The starting design is a 78-residue minibinder of three helices, modelled against an archaeal sulfurtransferase of the TusA family. It lays its second and third helices across a surface made largely of loops, where acidic side chains flank an exposed hydrophobic patch.

Target sequence: MAVLSHSTLTCPECAHAENLELPTETCLFFHECAGCSTLLRAAKGDCCVFCTYGDVACPSIQEQNDCCAEVVDEAPVKRLDLIGFFCPIPVHETRKAMAEMSAGEVIEVIGDDPETLRDMPALCDRIGAQLLNVTEDAGEYTFRIRK

Starting design: GLRMLRMMLRMFKEMVERGRLSAEEFKALIRMFRKGFIRMIRMMARAGLEEDVREGLRMHMEFNEYAKREYWRRFPPQ

Modelled complex:
Amino acid sequence: MAVLSHSTLTCPECAHAENLELPTETCLFFHECAGCSTLLRAAKGDCCVFCTYGDVACPSIQEQNDCCAEVVDEAPVKRLDLIGFFCPIPVHETRKAMAEMSAGEVIEVIGDDPETLRDMPALCDRIGAQLLNVTEDAGEYTFRIRK
Amino acid sequence: GLRMLRMMLRMFKEMVERGRLSAEEFKALIRMFRKGFIRMIRMMARAGLEEDVREGLRMHMEFNEYAKREYWRRFPPQ
């Protein structure tokens, strides 16, 4: 049984098709469409956008495992409650908190501003941090980030 | 449910218009009300009220946009 490494996402809003490399250690619950900038969210019951909109499921599902969100490898050393804050505060507070952390340590950031769904991945890219997981429940977003 | 969320939004707007809140007090008020919104939405979800949850999430986003606009109007960036 070969695990396929790419999946073609088709946007439900504009029909733009993107062939993307499948993540092996993270769960991609949100994806911004390159064609129309719509923020795609995995459907209820799916663990990632590839399972909802892709022609190939994520690697974890292909291997008959549970969603990658169930893989708990490290407890966070810090939990940052940013509910009620809005741009640019969540990014600033997250960067500030991470400056006090050692490499390899994990922070859990909780917020409810939809802009964080674009801003947190961007922050991680800028500072070289790894965004491990993003989940949503009742309008509350939880980010797990490794420094 | 939804009636409570509507009342919370009305109360927030009245407090913002009536009070002379500092920037920190305004942010604390926003945080308090948004946490209450999420708690109520979670309760409706546990009760299986899917239509109410959908509307509650929409109201939560409306609240967020209103609160952001009012905050920056009163405390513009330097």
């Amino acid at each position: 049984m070969a695990v396929l490494s790419h999946s073609t996402l088709t946007c439900p809003e504009c029909a733009h098709a993107e062939n993307l490399e499948l993540p092996t250690e993270t769960c991609l619950f949100f994806h911004e469409c390159a064609g129309c900038s719509t923020l795609l969210r995995a459907a209820k019951g799916d663990c990632c956008v590839f399972c909802t909109y892709g022609d190939v499921a994520c690697p974890s599902i292909q291997e008959q495992n549970d969603c990658c969100a169930e893989v708990v490898d490290e407890a966070p050393v810090k939990r940052l409650d940013l509910i009620g804050f809005f741009c640019p505060i969540p990014v600033h507070e997250t960067r500030k908190a991470m400056a006090e952390m050692s490499a390899g340590e994990v922070i859990e950031v909780i917020g409810d501003d939809p802009e964080t769904l674009r801003d947190m991945p961007a922050l991680c890219d800028r500072i070289g941090a790894q965004l491990l997981n993003v989940t949503e429940d009742a309008g509350e977003y939880t980010f797990r980030i490794r420094k | 449910g939804l009636r409570m969320l509507r009342m919370m939004l009305r109360m927030f707007k009245e407090m913002v218009e009536r009070g002379r809140l500092s920037a920190e007090e305004f942010k604390a008020l926003i945080r308090m009300f948004r946490k209450g919104f999420i708690r109520m939405i979670r309760m409706m979800a546990r009760a299986g009220l899917e239509e109410d949850v959908r509307e509650g999430l929409r109201m939560h986003m409306e609240f967020n946009e209103y609160a952001k606009r009012e905050y920056w109007r009163r405390f513009p960036p330097q």

On helix 2, the binder's Lys27 and Ile30 rest against the target loop that carries Gly84, Phe85 and Phe86. A row of basic side chains follows: Arg31 and Lys35 pair with the target's Asp81, Arg34 with its Asp112, and Arg42 with its Asp137 and Glu140. From helix 3, His60 hydrogen-bonds to target Asp112, while Lys68, Tyr71 and Trp72 gather around target Phe86. All structures and effects on binding described here are computed, not measured.

The starting design serves as the first working design, the standard against which a variant is judged. With R31V and E50D together, predicted affinity decreases, and neither replacement is kept. The binder's Arg31 forms a salt bridge with target Asp81, hydrogen-bonds to the backbone of Asp81 and Ile83, and lies along Gly84 and Phe85. Valine can make none of those polar bonds. Binder Glu50 has no lasting contact here, so position 31 is the likelier cause, although the variant cannot be placed reliably on the target.

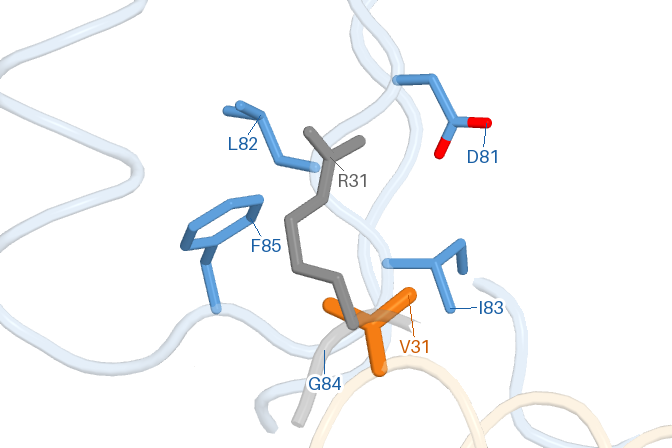
The R31V site, with the old side chain in gray, the new one in orange and target residues Asp81 to Phe85 in blue. In every panel, a dashed line is a polar contact in that particular model; the description keeps to bonds found in a majority of the models.

A design carrying K35R and L57E ranks lower and is set aside. In the working design, Lys35 pairs with target Asp81 and leans on Ile83, and the binder's Leu57 touches target Ala138. The variant's pose is uncertain, so its new contacts are unknown. Arginine preserves the charge, whereas glutamate brings a carboxylate to a nonpolar contact near the target's acids. The latter looks more disruptive, but either could be responsible.

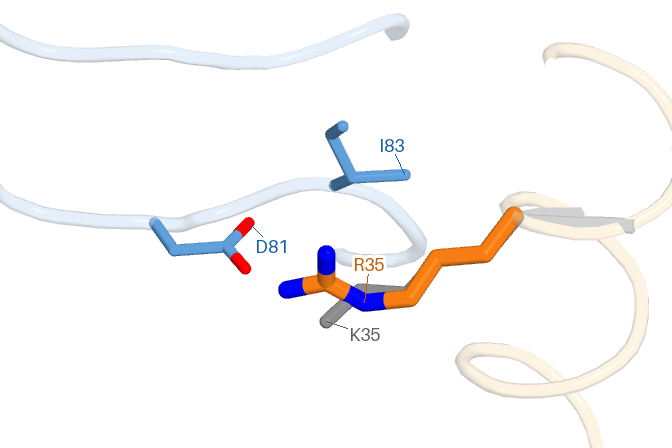
K35R beside target Asp81 and Ile83, with the variant laid onto the earlier design's pose.

With K27M alone, computed binding goes up by a large margin, and this becomes the working design. Lysine touches only target Phe85, while methionine reaches both Phe85 and Phe86. A flexible, uncharged thioether suits aromatic rings, and the gain may reflect this wider contact, the removal of a charge from a hydrophobic patch, or both.

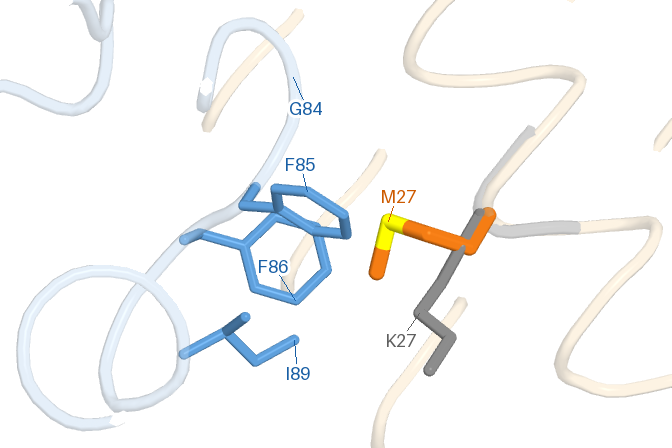
K27M with target Gly84, Phe85, Phe86 and Ile89.

The next design combines R34S with N64R and comes out ahead in the prediction, so both are carried forward. At binder position 34, serine exchanges arginine's salt bridge to target Asp112 for a hydrogen bond and gives up the contact with Gly84. At position 64, asparagine offers only a hydrogen bond to target Asp113. Arginine pairs with both Asp112 and Asp113 and bonds to the backbone of Phe85 and Asp112. The positive partner of Asp112 thus moves from helix 2 to helix 3. Serine may make room for it, but the two contributions cannot be separated.

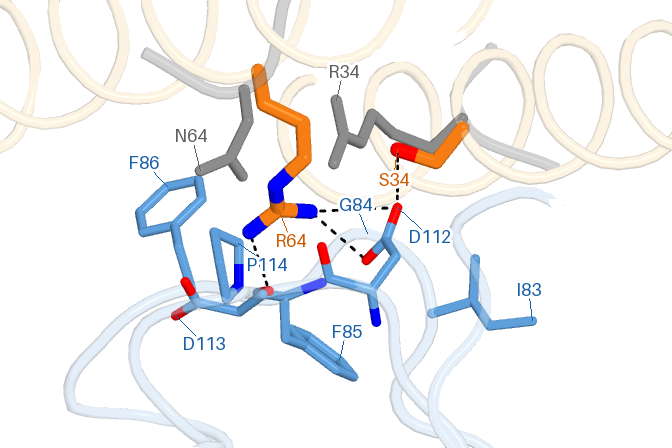
N64R and R34S among target residues including Phe85, Asp112 and Asp113.

When R31K and R42L are made together, computed binding goes down, and the working design stands. Lysine at 31 retains the salt bridge to target Asp81 and the backbone hydrogen bonds, but no longer lies against Gly84 and Phe85. Leucine at 42 still touches target Ala138 but forfeits the salt bridges to Asp137 and Glu140. The cost could come from losing arginine's broad, flat tip at one site or its charge at the other.

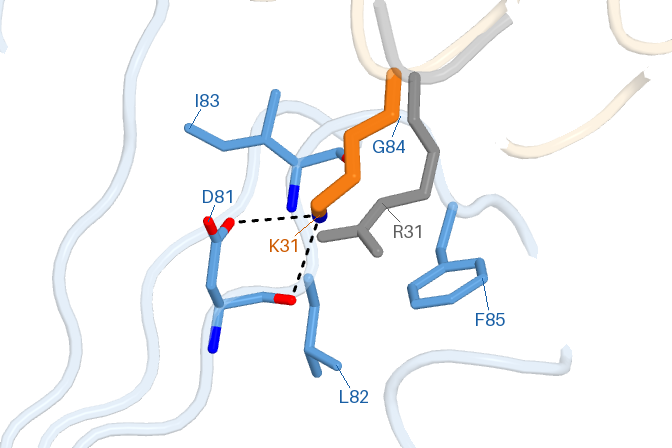
R31K alongside the target segment from Asp81 to Phe85.

K68R leaves predicted affinity about where it was and is not adopted. Either side chain rests against target Phe86, presumably because both offer the ring a long aliphatic stem.

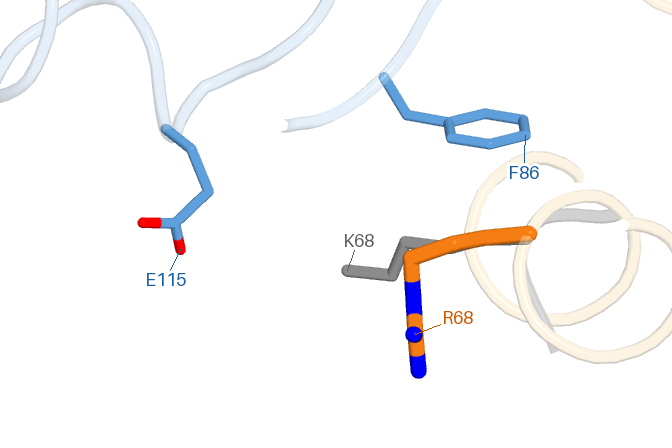
K68R near target Phe86 and Glu115.

The I41V design ranks about level with the working design, which keeps its isoleucine. Valine is one carbon smaller yet still meets target Ala138. Elsewhere, the binder's Ile30 loses touch with target Phe86, at no evident cost.

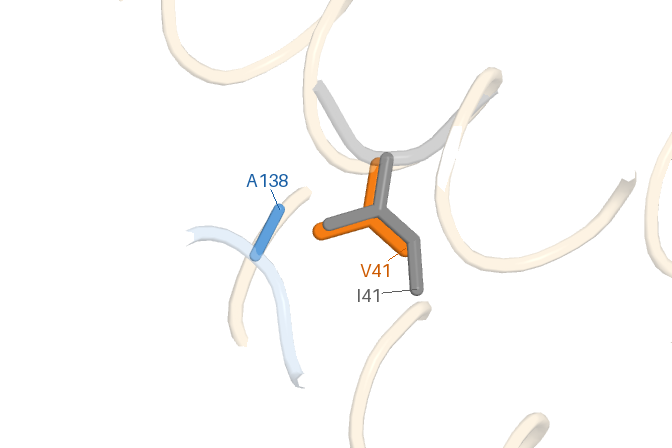
I41V next to target Ala138.

With R64H, computed binding is essentially unchanged, and arginine stays. Histidine gives up the salt bridges to target Asp112 and Asp113 along with the backbone hydrogen bonds, and the binder's Ser34 loses its bond to Asp112. In return, the imidazole hydrogen-bonds to target Asp113 and fits against Phe86 and Pro114. Ring contacts may compensate for the lost ion pairs.

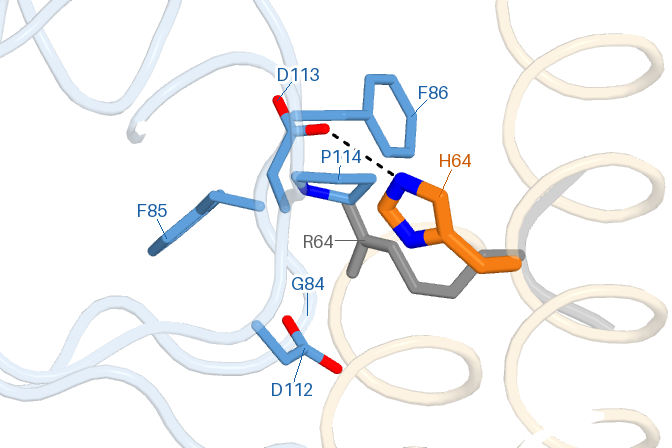
R64H with the target stretches Gly84 to Phe86 and Asp112 to Pro114.

The single replacement R31E comes out behind in the prediction and is dropped. Arginine's salt bridge, backbone hydrogen bonds and contact with the target loop all disappear, and a carboxylate now sits close to target Asp81. Lost bonds and repulsion between like charges probably both contribute. Because nothing else is replaced, this design ties the decline directly to position 31.

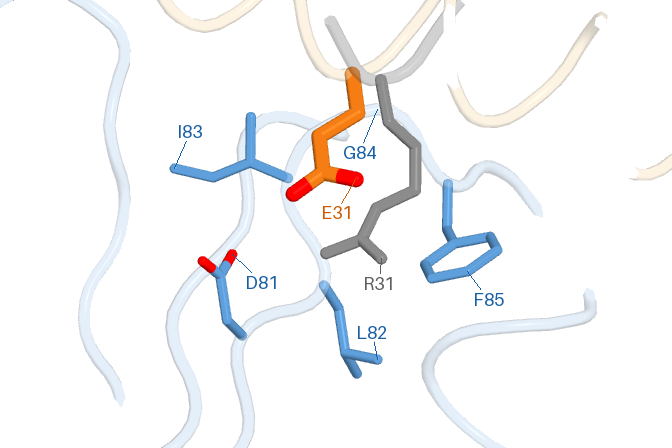
R31E facing target Asp81, Leu82, Ile83, Gly84 and Phe85.

With A45K, predicted affinity increases, and the lysine joins the working design. Alanine makes no persistent contact with the target, whereas lysine reaches far enough to form a salt bridge with its Asp137. This extends the basic row of helix 2 by a turn, which plausibly explains the gain. A salt bridge between binder Glu50 and target Lys44 is lost, but the balance remains favorable.

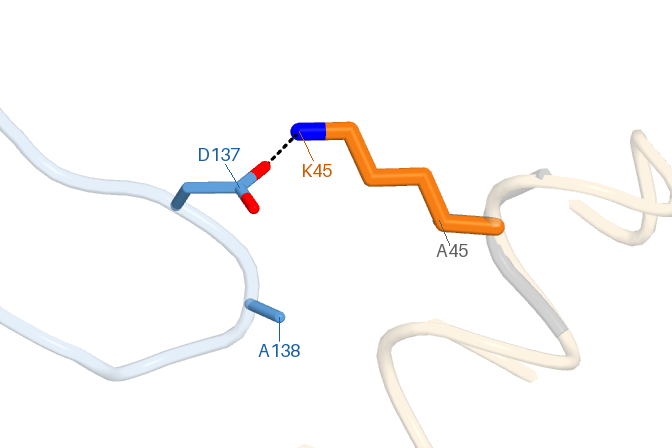
A45K by target Asp137 and Ala138, with the old binder laid onto the new pose.

Pairing R46V with Y71F makes little difference to the ranking, and neither is retained. The binder's Arg46 has no stable partner on the target, and valine only grazes the target's His6, Asn19 and Glu21. Phenylalanine at 71 meets target Phe86 as tyrosine does, suggesting that the hydroxyl adds little.

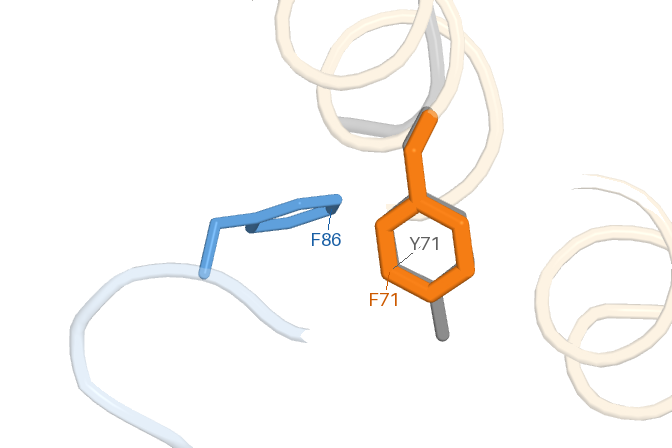
Y71F against target Phe86.

M27Q gives about the same computed binding, so methionine remains. Glutamine keeps the contact with target Phe85 and trades the one with Phe86 for a hydrogen bond to the backbone of Gly84. The binder's Tyr71 and Trp72 also part from Phe86, while its Arg64 moves against that ring. Since a neutral polar side chain does as well as methionine, the earlier gain over lysine may owe more to removing the charge than to adding hydrophobic surface.

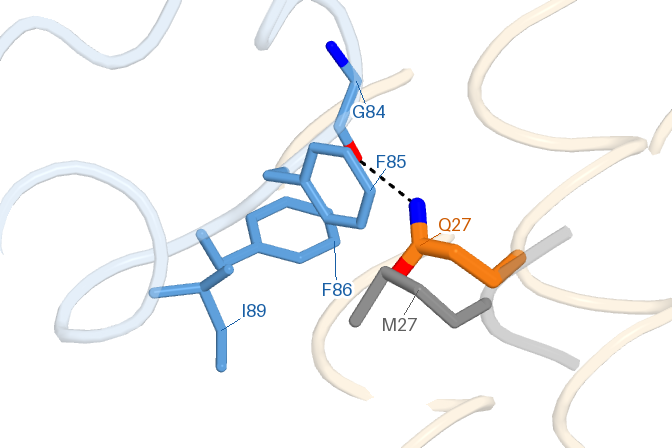
M27Q with target Gly84, Phe85, Phe86 and Ile89.

A design with M43L and R64H comes out roughly even in the prediction and is not taken forward. Neither methionine nor leucine at binder position 43 engages the target steadily. Histidine at 64 again substitutes a hydrogen bond to target Asp113, and contact with Phe86 and Pro114, for arginine's polar network.

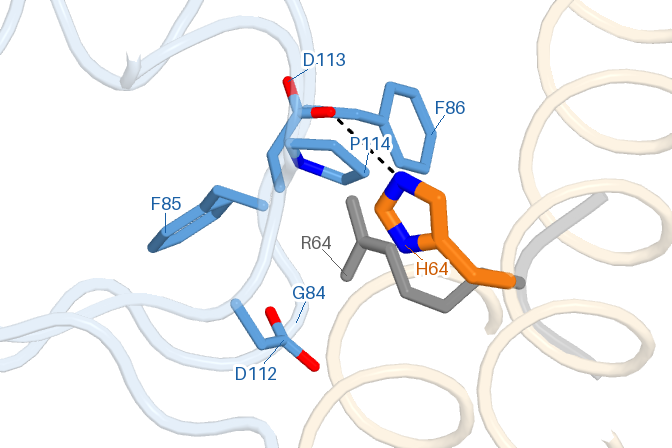
R64H amid target residues including Phe86, Asp112, Asp113 and Pro114.

Made alone on the working design, which now carries Lys45, R64H leaves predicted affinity about the same, and arginine is kept. Histidine once more forgoes the salt bridges and settles against target Phe86, Asp113 and Pro114. The site appears to accept two different chemistries about equally.

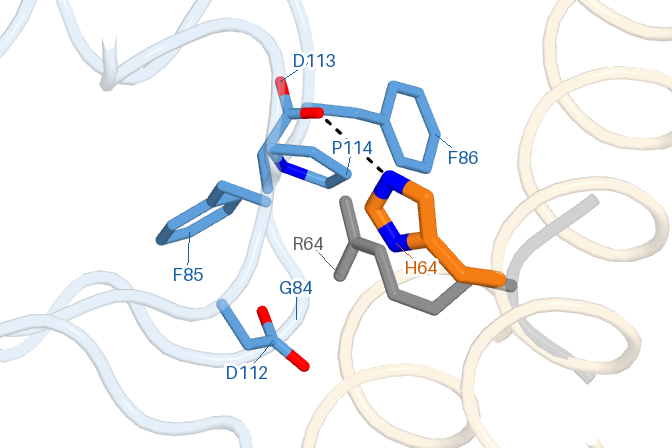
R64H shown with target Gly84 to Phe86 and Asp112 to Pro114.

Computed binding holds about steady with M61E, which is not adopted. Methionine touches target Pro114, whereas glutamate finds no lasting partner, and the binder's Arg64 loses its salt bridge to target Asp113. The contacts do not explain why these losses go unpenalized.

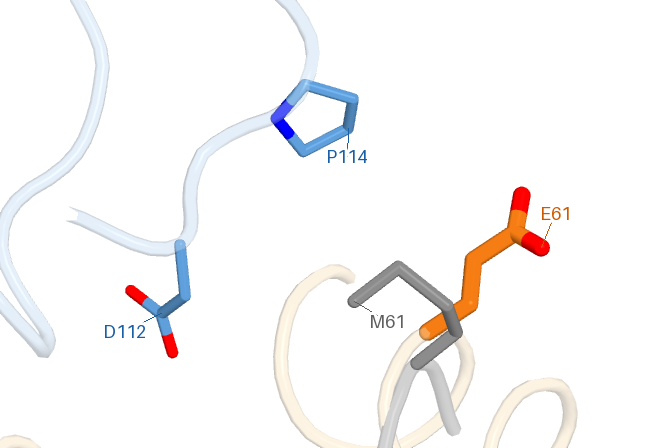
M61E near target Asp112 and Pro114.

K13R and L21F together rank alongside the working design, which is left as it is. Binder position 13 lies in helix 1 and position 21 in the loop that follows. Neither holds a contact with the target before or after replacement, consistent with the neutral result.

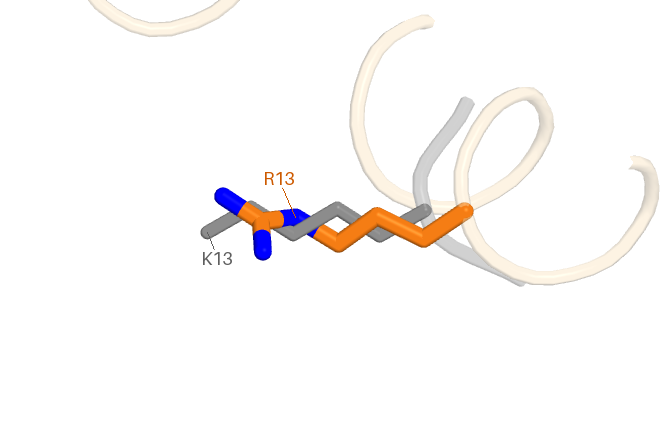
K13R, with no target residue near enough to be drawn.

Combining M61E with K68R produces no clear change in predicted affinity, and neither is kept. Glutamate again abandons target Pro114. Arginine at 68 stays against target Phe86 but lacks the salt bridge that lysine makes to Glu115 in the working design. The result agrees with the neutral outcome of each replacement alone and suggests that the lost contacts are secondary.

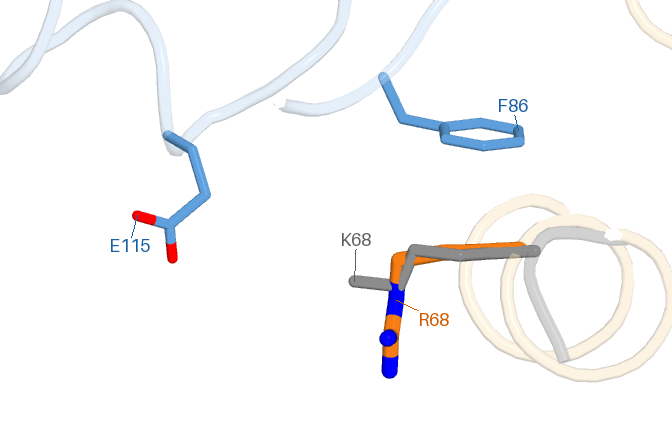
K68R with target Phe86 and Glu115.

The best design overall carries K27M, R34S, A45K and N64R. It ranks far higher than the starting design in predicted binding, and its interface is modelled with confidence.

Final design: GLRMLRMMLRMFKEMVERGRLSAEEFMALIRMFSKGFIRMIRMMKRAGLEEDVREGLRMHMEFREYAKREYWRRFPPQ

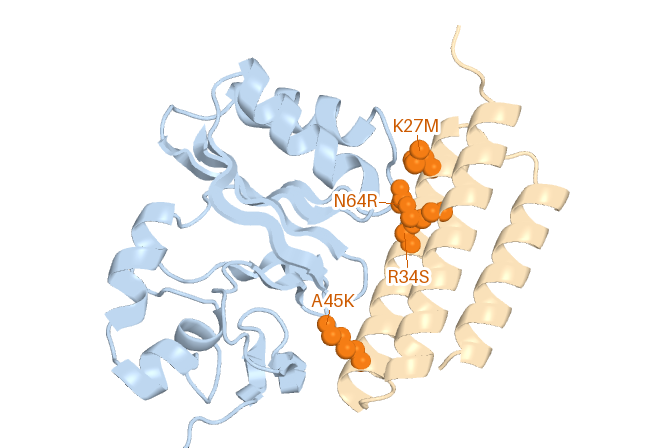
The whole final complex, with the target in pale blue, the binder in pale orange and the side chains that differ from the start as orange spheres.

Against this target, the predictions favor a binder that offers long basic side chains to the acidic residues while covering the aromatic loop. On helix 2, Arg31 is well supported as an anchor, joining a salt bridge to target Asp81 with backbone hydrogen bonds and close contact along the loop. Lysine at 45 improves on alanine, apparently by reaching target Asp137. The binder's Lys35 and Arg42 complete this row, although their separate contributions are untested. Opposite target Asp112 and Asp113, the favored arrangement is a small Ser34 together with arginine or histidine at 64, with the unvaried His60 nearby.

Beside target Phe85, the predictions prefer an uncharged side chain at binder position 27, either methionine or glutamine. Target Phe86 accepts lysine or arginine at 68 and tyrosine or phenylalanine at 71, and there is also latitude at binder positions 41 and 61. The choices to avoid are lysine at 27 and an acid at 31. Other departures from Arg31, leucine at 42 and glutamate at 57 call for caution, since each appears only in a paired replacement that lowers predicted affinity.